Student: The target is a DUF4183 domain-containing protein from Paenibacillus, possibly just one domain: MAISLVFPYSQAPGVGQGYYVAQDPLGTRGVVTVASTAGPVHLVITRYNAPTFEFTVPAGTTFSVSIGNVQTIGLLALGAPITGVLYYLIEA

The starting nanobody is: QVQLVESGGGLVQAGGSLRLSCAASGRTSDIIAVGWFRQAQGKEREFVATILWSSGSAYYTNSVKGRFTISRDDATNTVYLQMNSLKPEDTAIYYCAANTPEAFRYPGVRSWFNYWGQGTQVTVSS

Computed backbone of the complex, before any changes:
């Protein structure tokens, strides 16, 4: 069963926020998408038994990653305000 | 846990320079980013600069771009804020703060910088 989560975001510079925390102690697997409208956004995905995934999504772009063992998904606004939408399609 | 200690504050004339240091200790391998924030008397704390731990990429609020430089010494786990061309408006208590993965475990809490130093005073005289 696949679940699609949609989180519109708007964050001031220097602000970070968590959007998703896995309920499963082994984590979840799926596709995380950041569709940036404005501002470069630093995507942080913490994982069970795997290194933290980090990627800075350029302003005005869309980034997707297929990733497993997801524990948390968060976004950091580095130097400029960020706006956009975070999607997480959970497959397992 | 992560502990942060700031130093390097003081009194300087307008146009002068100061370098602030933030020494990080404890579980520093968990750090995602270190930032500098400042709070002037009677005002809210504001963001100044951030450096990503993994890449060393630096980001700044508009009012300090071109004047301030954030950097990191990996060997000592120390973050620096080089402040040039200082203005009286830069007078504030400067705080070092760190973000770690623990900040994301509590959705709805907007405190992603979850470790803070005690602050160091910077005073810029005209």
């Amino acid at each position: 069963m696949a679940i699609s989560l949609v989180f519109p975001y708007s964050q001031a510079p220097g602000v970070g926020q968590g959007y998703y925390v896995a309920q499963d102690p082994l984590g979840t697997r799926g596709v995380v998408t950041v569709a940036s409208t404005a501002g470069p956004v630093h995507l942080v995905i913490t994982r069970y038994n795997a290194p933290t995934f980090e990627f800075t999504v350029p302003a005005g772009t869309t980034f997707s990653v297929s990733i497993g063992n997801v524990q948390t998904i968060g976004l950091l606004a580095l130097g400029a305000p960020i706006t956009g939408v975070l999607y997480y399609l959970i497959e397992a | 846990q992560v502990q942060l200690v700031e130093s390097g504050g003081g009194l300087v004339q307008a146009g002068g320079s100061l370098r602030l240091s933030c020494a990080a200790s404890g579980r520093t391998s968990d750090i995602i980013a270190v930032g500098w924030f400042r709070q002037a008397q009677g005002k809210e704390r504001e963001f100044v600069a951030t450096i990503l731990w993994s890449s060393g990429s630096a980001y700044y609020t508009n009012s300090v771009k071109g004047r301030f430089t954030i950097s990191r010494d990996d060997a000592t786990n120390t973050v620096y804020l080089q402040m040039n061309s200082l203005k009286p408006e830069d007078t504030a208590i400067y705080y070092c703060a760190a973000n770690t993965p623990e900040a994301f475990r509590y959705p709805g809490v907007r405190s992603w910088f979850n470790y803070w130093g005690q602050g160091t005073q910077v005073t810029v005289s005209s």

Where do they meet?

Tutor: On a strand surface including the target's glycine-rich stretch from Gly14 to Gly18, plus Val44 and Leu76, with Leu78 in an adjoining loop. The nanobody uses all three CDRs and framework Phe47; numbering is sequential along each chain. All structures and binding outcomes here are computed, not measured.

Student: What does Leu52Pro/Ser54Arg do? In CDR2, Leu52 rests against the target's His42 and Leu78, and Ser54 grazes its Glu54.

Tutor: Predicted affinity is lower. Arg54 forms a salt bridge with the target's Glu54, but Pro52 keeps only His42. Losing the hydrophobic contact with Leu78 may outweigh the charge pair.

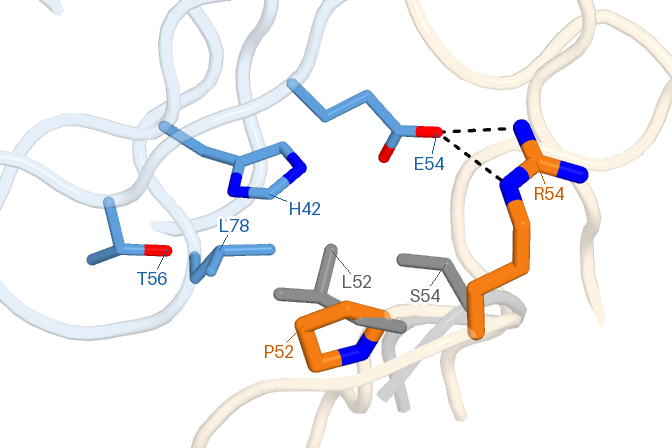
Leu52Pro/Ser54Arg near target His42, Glu54 and Leu78, with old side chains gray, new ones orange and target residues blue. Only one of the repeated predictions is pictured each time, with dashes for its possible hydrogen bonds; the text counts only contacts that most of the models share.

Student: And Thr50Tyr/Tyr59Thr, also in CDR2? Thr50 brushes the target's Leu78, while Tyr59 lies against it.

Tutor: That is expected to hurt badly. No reliable binding pose emerges, so contacts cannot show which edit is responsible.

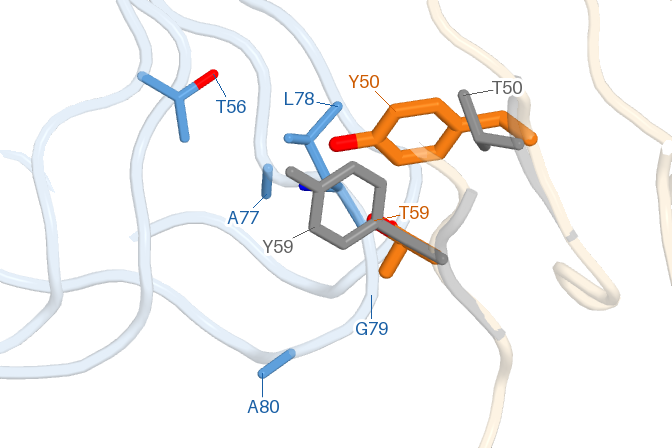
Thr50Tyr/Tyr59Thr laid onto the earlier pose, beside target Leu78 and Gly79.

Student: What about Phe104Leu/Trp112Tyr in CDR3? Phe104 covers the target's Gln17, Gly18, Val44, Thr72, Gly74 and Leu76; Trp112 covers Gly14 through Gly16 and Leu76.

Tutor: Predicted affinity is about the same, so the start remains the current lead. Tyr112 keeps tryptophan's partners, while Leu104 retains only Val44 and Gly74. Both edits could be neutral, or they could cancel.

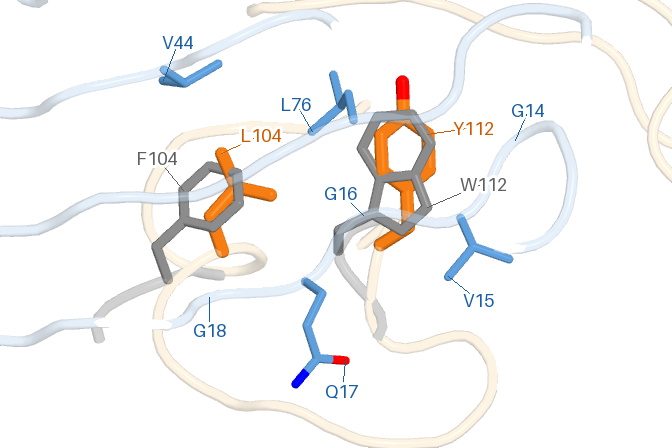
Phe104Leu/Trp112Tyr with target Gly14 through Gly18, Val44 and Leu76.

Student: How does Tyr59Ile/Arg105Lys fare? Tyr59 meets the target's Leu78, and CDR3's Arg105 skims its Val21, Gln71 and Thr72.

Tutor: It is computed to be strongly unfavorable, and the complex cannot be placed with confidence. Lysine preserves the charge, so I suspect the loss of the ring at 59, though neither edit is isolated.

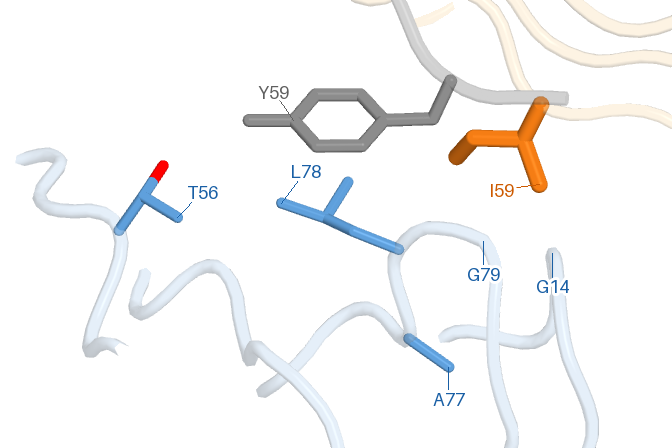
Tyr59Ile near target Leu78 and Gly79.

Student: And Tyr59Leu/Trp112Asn, replacing the rings over the target's Leu78 and its Gly14 to Gly16 stretch?

Tutor: That is expected to hurt. Leu59 still reaches Leu78 and adds Gly79, but Asn112 only grazes the glycine stretch and loses Leu76. The binder's Ser111 gains hydrogen bonds to Gly16, apparently too little to offset the changes.

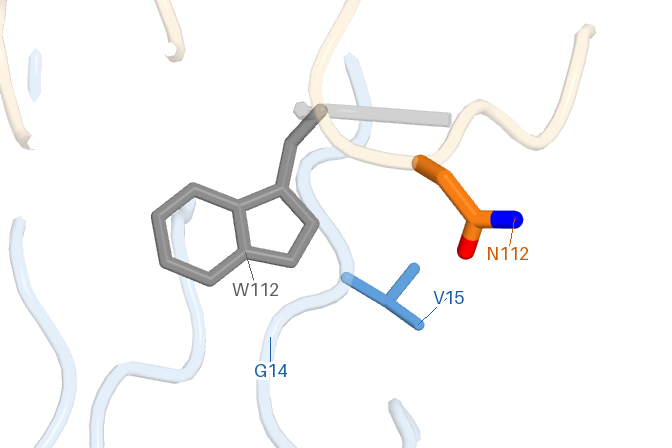
Trp112Asn near target Gly14 and Val15, with the old binder laid onto the new pose.

Student: What about Arg110Tyr alone? This CDR3 arginine has only glancing contact with the target's Val15 and Gly16.

Tutor: Predicted affinity is much lower. Tyr110 meets the target's Gly18 and Val21 and makes a backbone hydrogen bond to Gly18, while the binder's Phe47 loses Pro13. The ring may pull the nanobody into a poorer position despite those added contacts.

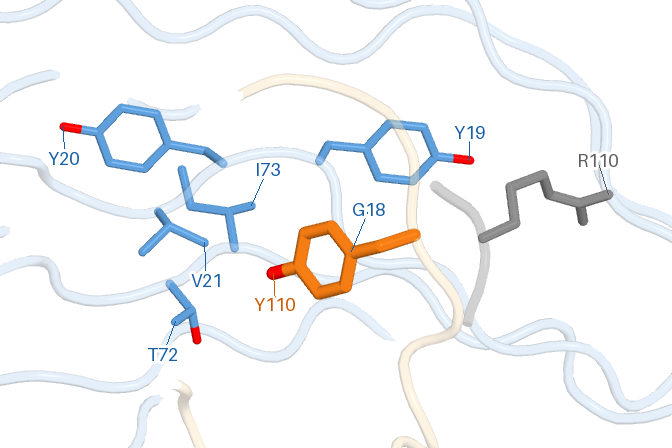
Arg110Tyr near target Gly18 and Val21, with the old binder laid onto the new pose.

Student: And Phe104Leu by itself, where the ring spans the target from Gln17 to Val44 and Leu76?

Tutor: It is expected to help, and this design becomes the current lead. Leu104 contacts just Thr72, but the binder's Trp112 gains Val44 and Gly74, and framework Phe37 gains Gly14. A smaller side chain probably lets its neighbors settle closer. It also suggests that Trp112Tyr cancels this benefit in the earlier pair.

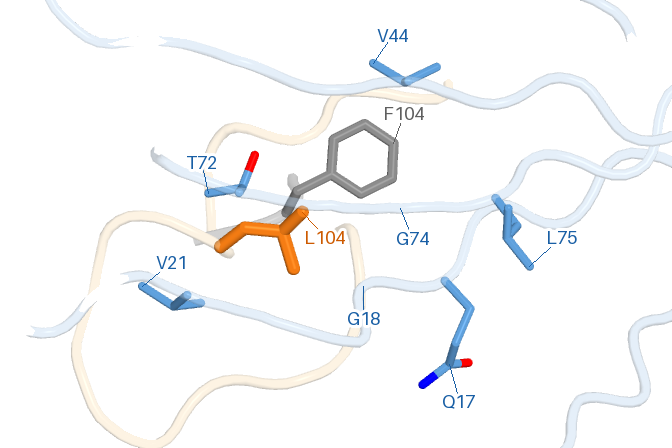
Phe104Leu among target Gln17, Gly18, Val44, Thr72 and Gly74.

Student: On that lead, what does Leu52Val/Arg105Glu do? Leu52 touches the target's His42 and Leu78; Arg105 sits loosely by Gln71 and Thr72.

Tutor: The pair is computed to be unfavorable. Val52 keeps both partners and Glu105 stays peripheral, so the contacts don't explain it. The shorter side chain or the reversed charge could be responsible.

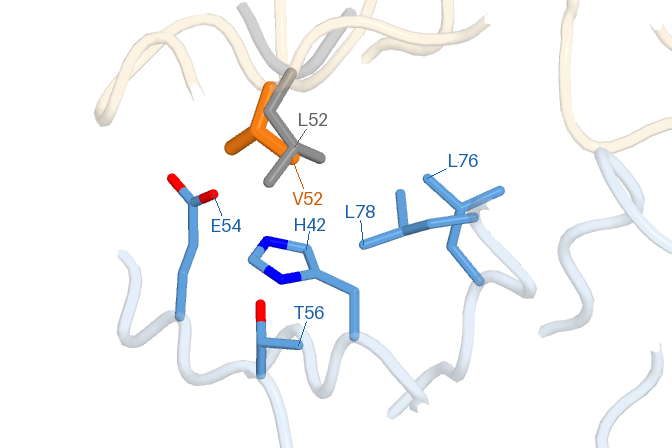
Leu52Val near target His42 and Leu78.

Student: What about Thr50Phe, at the threonine brushing the target's Leu78?

Tutor: Predicted affinity is essentially unchanged, and the edit is not kept. Phe50 lies against the target's Gly14 instead. There seems to be room for a ring, but no reward.

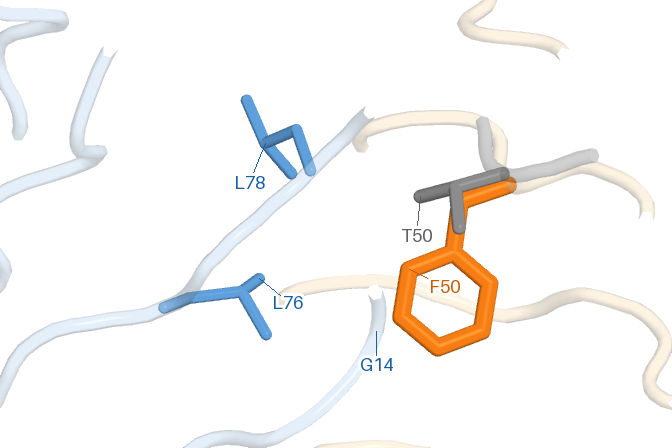
Thr50Phe with target Gly14, Leu76 and Leu78.

Student: And Arg110Glu/Trp112Asp? In the current lead, Arg110 has a backbone hydrogen bond with the target's Gln17, and Trp112 covers Gly16, Gln17, Val44, Gly74 and Leu76.

Tutor: This is expected to hurt. Glu110 touches the target's Val15, Asp112 has no lasting partner, and the binder's Phe37 loses Gly14. Aspartate, short and charged, may suit that largely nonpolar patch poorly.

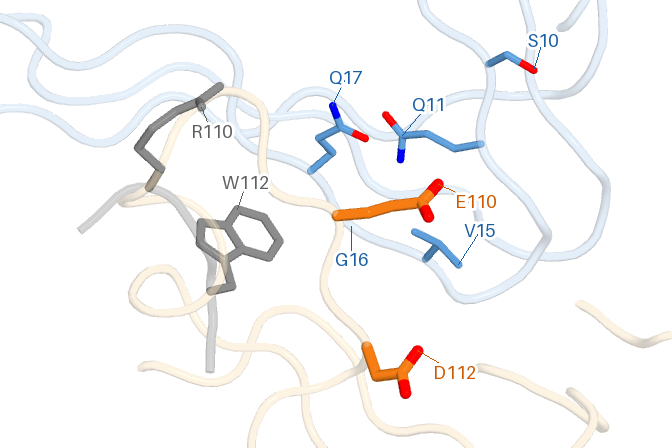
Arg110Glu/Trp112Asp near target Val15, Gly16 and Gln17, with the old binder laid onto the new pose.

Student: How about Leu52Tyr/Arg105Asn, again at the leucine on the target's His42 and Leu78 and the arginine near Gln71 and Thr72?

Tutor: Predicted affinity is far lower, with no trustworthy pose. Tyrosine might crowd the space leucine fills, but losing the arginine could matter too.

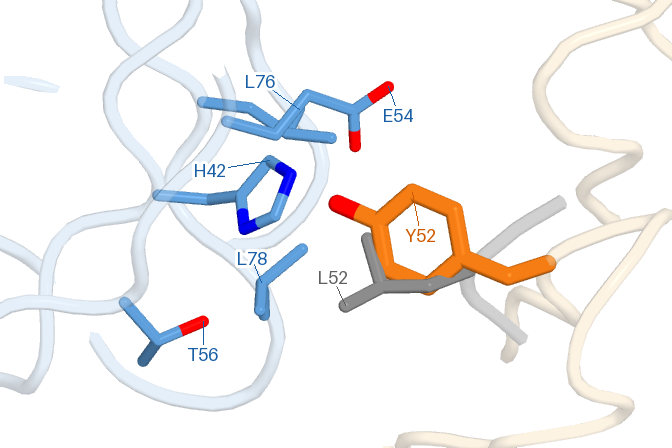
Leu52Tyr near target His42 and Leu78.

Student: And Tyr59Met/Ser111Ala? Tyr59 leans on the target's Leu78, and CDR3's Ser111 lightly meets its Gln17 and Gly18.

Tutor: That is computed to be very unfavorable, and the binding geometry is uncertain. Flexible methionine may be a poor substitute for a flat ring, although the serine's lost hydroxyl cannot be ruled out.

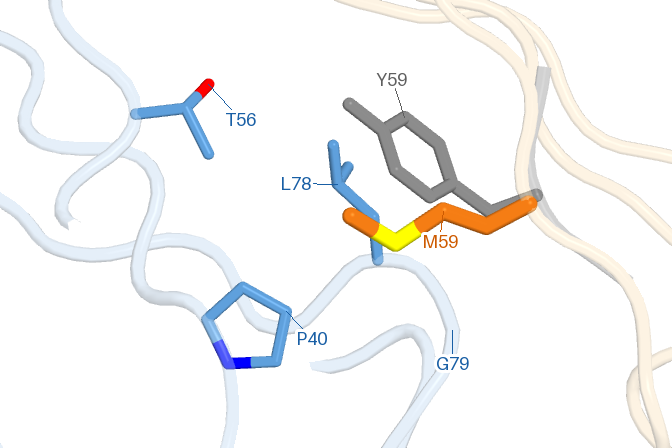
Tyr59Met near target Pro40, Leu78 and Gly79.

Student: What does Ala33Pro/Pro101Gly do? Ala33 in CDR1 just reaches the target's Leu76, and Pro101 in CDR3 rests on its Thr46.

Tutor: Predicted affinity is lower. Pro33 fits against Leu76, but Gly101 loses Thr46 and the binder's Phe37 loses Gly14. Glycine offers no side chain and may loosen CDR3.

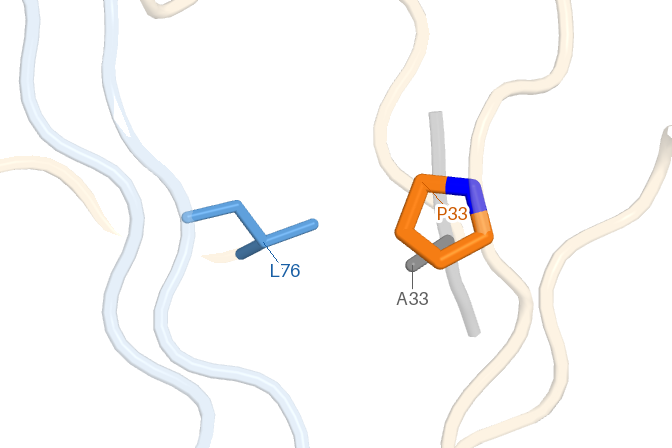
Ala33Pro beside target Leu76.

Student: And Ile32Met/Arg110Tyr? CDR1's Ile32 touches the target's Val44, and Arg110 has its backbone bond with Gln17.

Tutor: It is expected to hurt a great deal. Met32 keeps Val44 and adds the target's Glu54; Tyr110 lies against Gln17 and Gly18, hydrogen bonding to the latter's backbone. Tyrosine is the likelier cause, given its predicted effect alone.

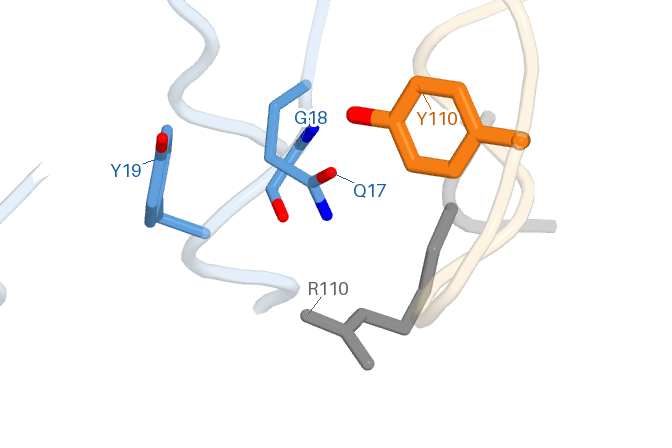
Arg110Tyr near target Gln17, Gly18 and Tyr19, with the old binder laid onto the new pose.

Student: What about Ser54Arg/Asn99His? In the current lead, Ser54 hydrogen bonds to the target's Glu54. CDR3's Asn99 bonds to the backbone of Gly14 and Gly16 and touches Leu76.

Tutor: The pair is computed to be roughly neutral, so the lead stands. Arg54 makes its salt bridge, but His99 holds no stable contact, and the binder's Ile32 and Phe37 lose Val44 and Gly14. A gain may be balancing those losses.

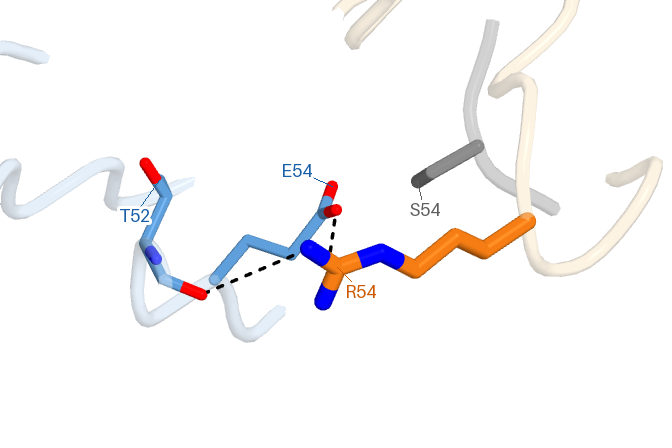
Ser54Arg with target Thr52 and Glu54.

Student: And Pro101Lys/Arg110Glu, changing the proline on the target's Thr46 and the arginine bonded to its Gln17?

Tutor: Predicted affinity is higher, making this the current lead. Lys101 keeps Thr46 and extends to the target's Thr52, where it forms a hydrogen bond. Glu110 only skims Val15 through Gln17. Lysine's reach is a plausible explanation, but the edits come together and share the credit.

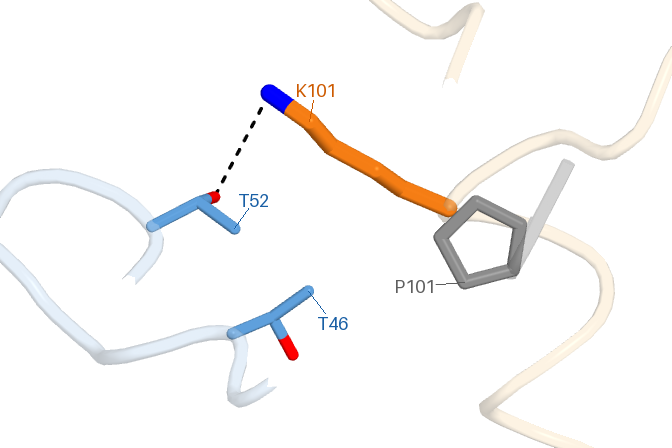
Pro101Lys with target Thr46 and Thr52.

Student: What about Trp112Arg/Phe113Leu in CDR3? Trp112 now has a backbone hydrogen bond with the target's Gly16 and also touches Gln17, Val44 and Gly74 through Leu76. Phe113 rests on Gly14.

Tutor: This is expected to help, and both edits are kept. Neither new residue holds a persistent target contact, while the binder's Asn99 regains Gly16's backbone and Leu76. Removing bulk may let Asn99 settle in, but the contacts explain the gain only partly. Tryptophan is apparently dispensable in this setting.

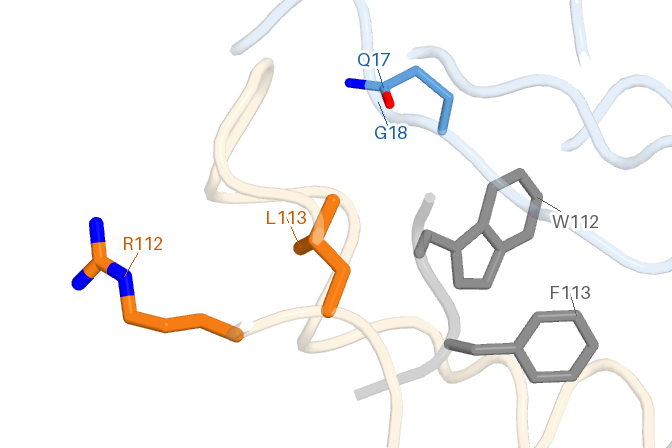
Trp112Arg/Phe113Leu near target Gln17 and Gly18, with the old binder laid onto the new pose.

Student: Which design is best overall?

Tutor: The one carrying Pro101Lys/Phe104Leu/Arg110Glu/Trp112Arg/Phe113Leu, all in CDR3. Its predicted affinity is far higher than the start's, and its interface is modelled with confidence: QVQLVESGGGLVQAGGSLRLSCAASGRTSDIIAVGWFRQAQGKEREFVATILWSSGSAYYTNSVKGRFTISRDDATNTVYLQMNSLKPEDTAIYYCAANTKEALRYPGVESRLNYWGQGTQVTVSS

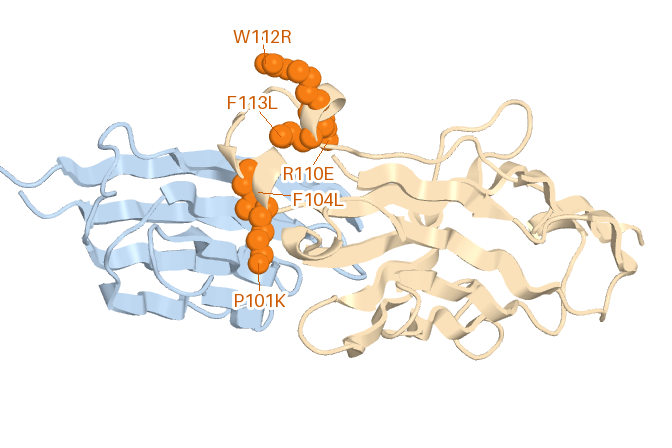
The final complex, target pale blue and binder pale orange, with side chains that differ from the start as orange spheres.

Student: So what does this target want from a binder?

Tutor: The predictions favor nonpolar cover around the target's Leu78, supplied by the binder's Leu52 and Tyr59 with Thr50 alongside. Every design replacing Leu52 or Tyr59 has lower predicted affinity, though each carries a second edit. Framework rings Phe37 and Phe47 lie on the target's Gly14, and Ile32 covers its Val44.

In CDR3, they favor leucine over phenylalanine at 104, against the target's Val44, Thr72 and Gly74. The best design also places small polar side chains where they can hydrogen bond: Asn99 to the backbone of the target's Gly14 and Gly16, and Ser54 to its Glu54. Long, polar Lys101 spans the target's Thr46 and Thr52.

They most clearly disfavor tyrosine at binder position 110. With less certainty, they argue against glycine at 101, replacing Arg105, and asparagine or aspartate at 112, where arginine does well alongside Leu113. Extra contacts alone are not enough: the predictions seem to favor a CDR3 that settles well against this glycine-rich surface.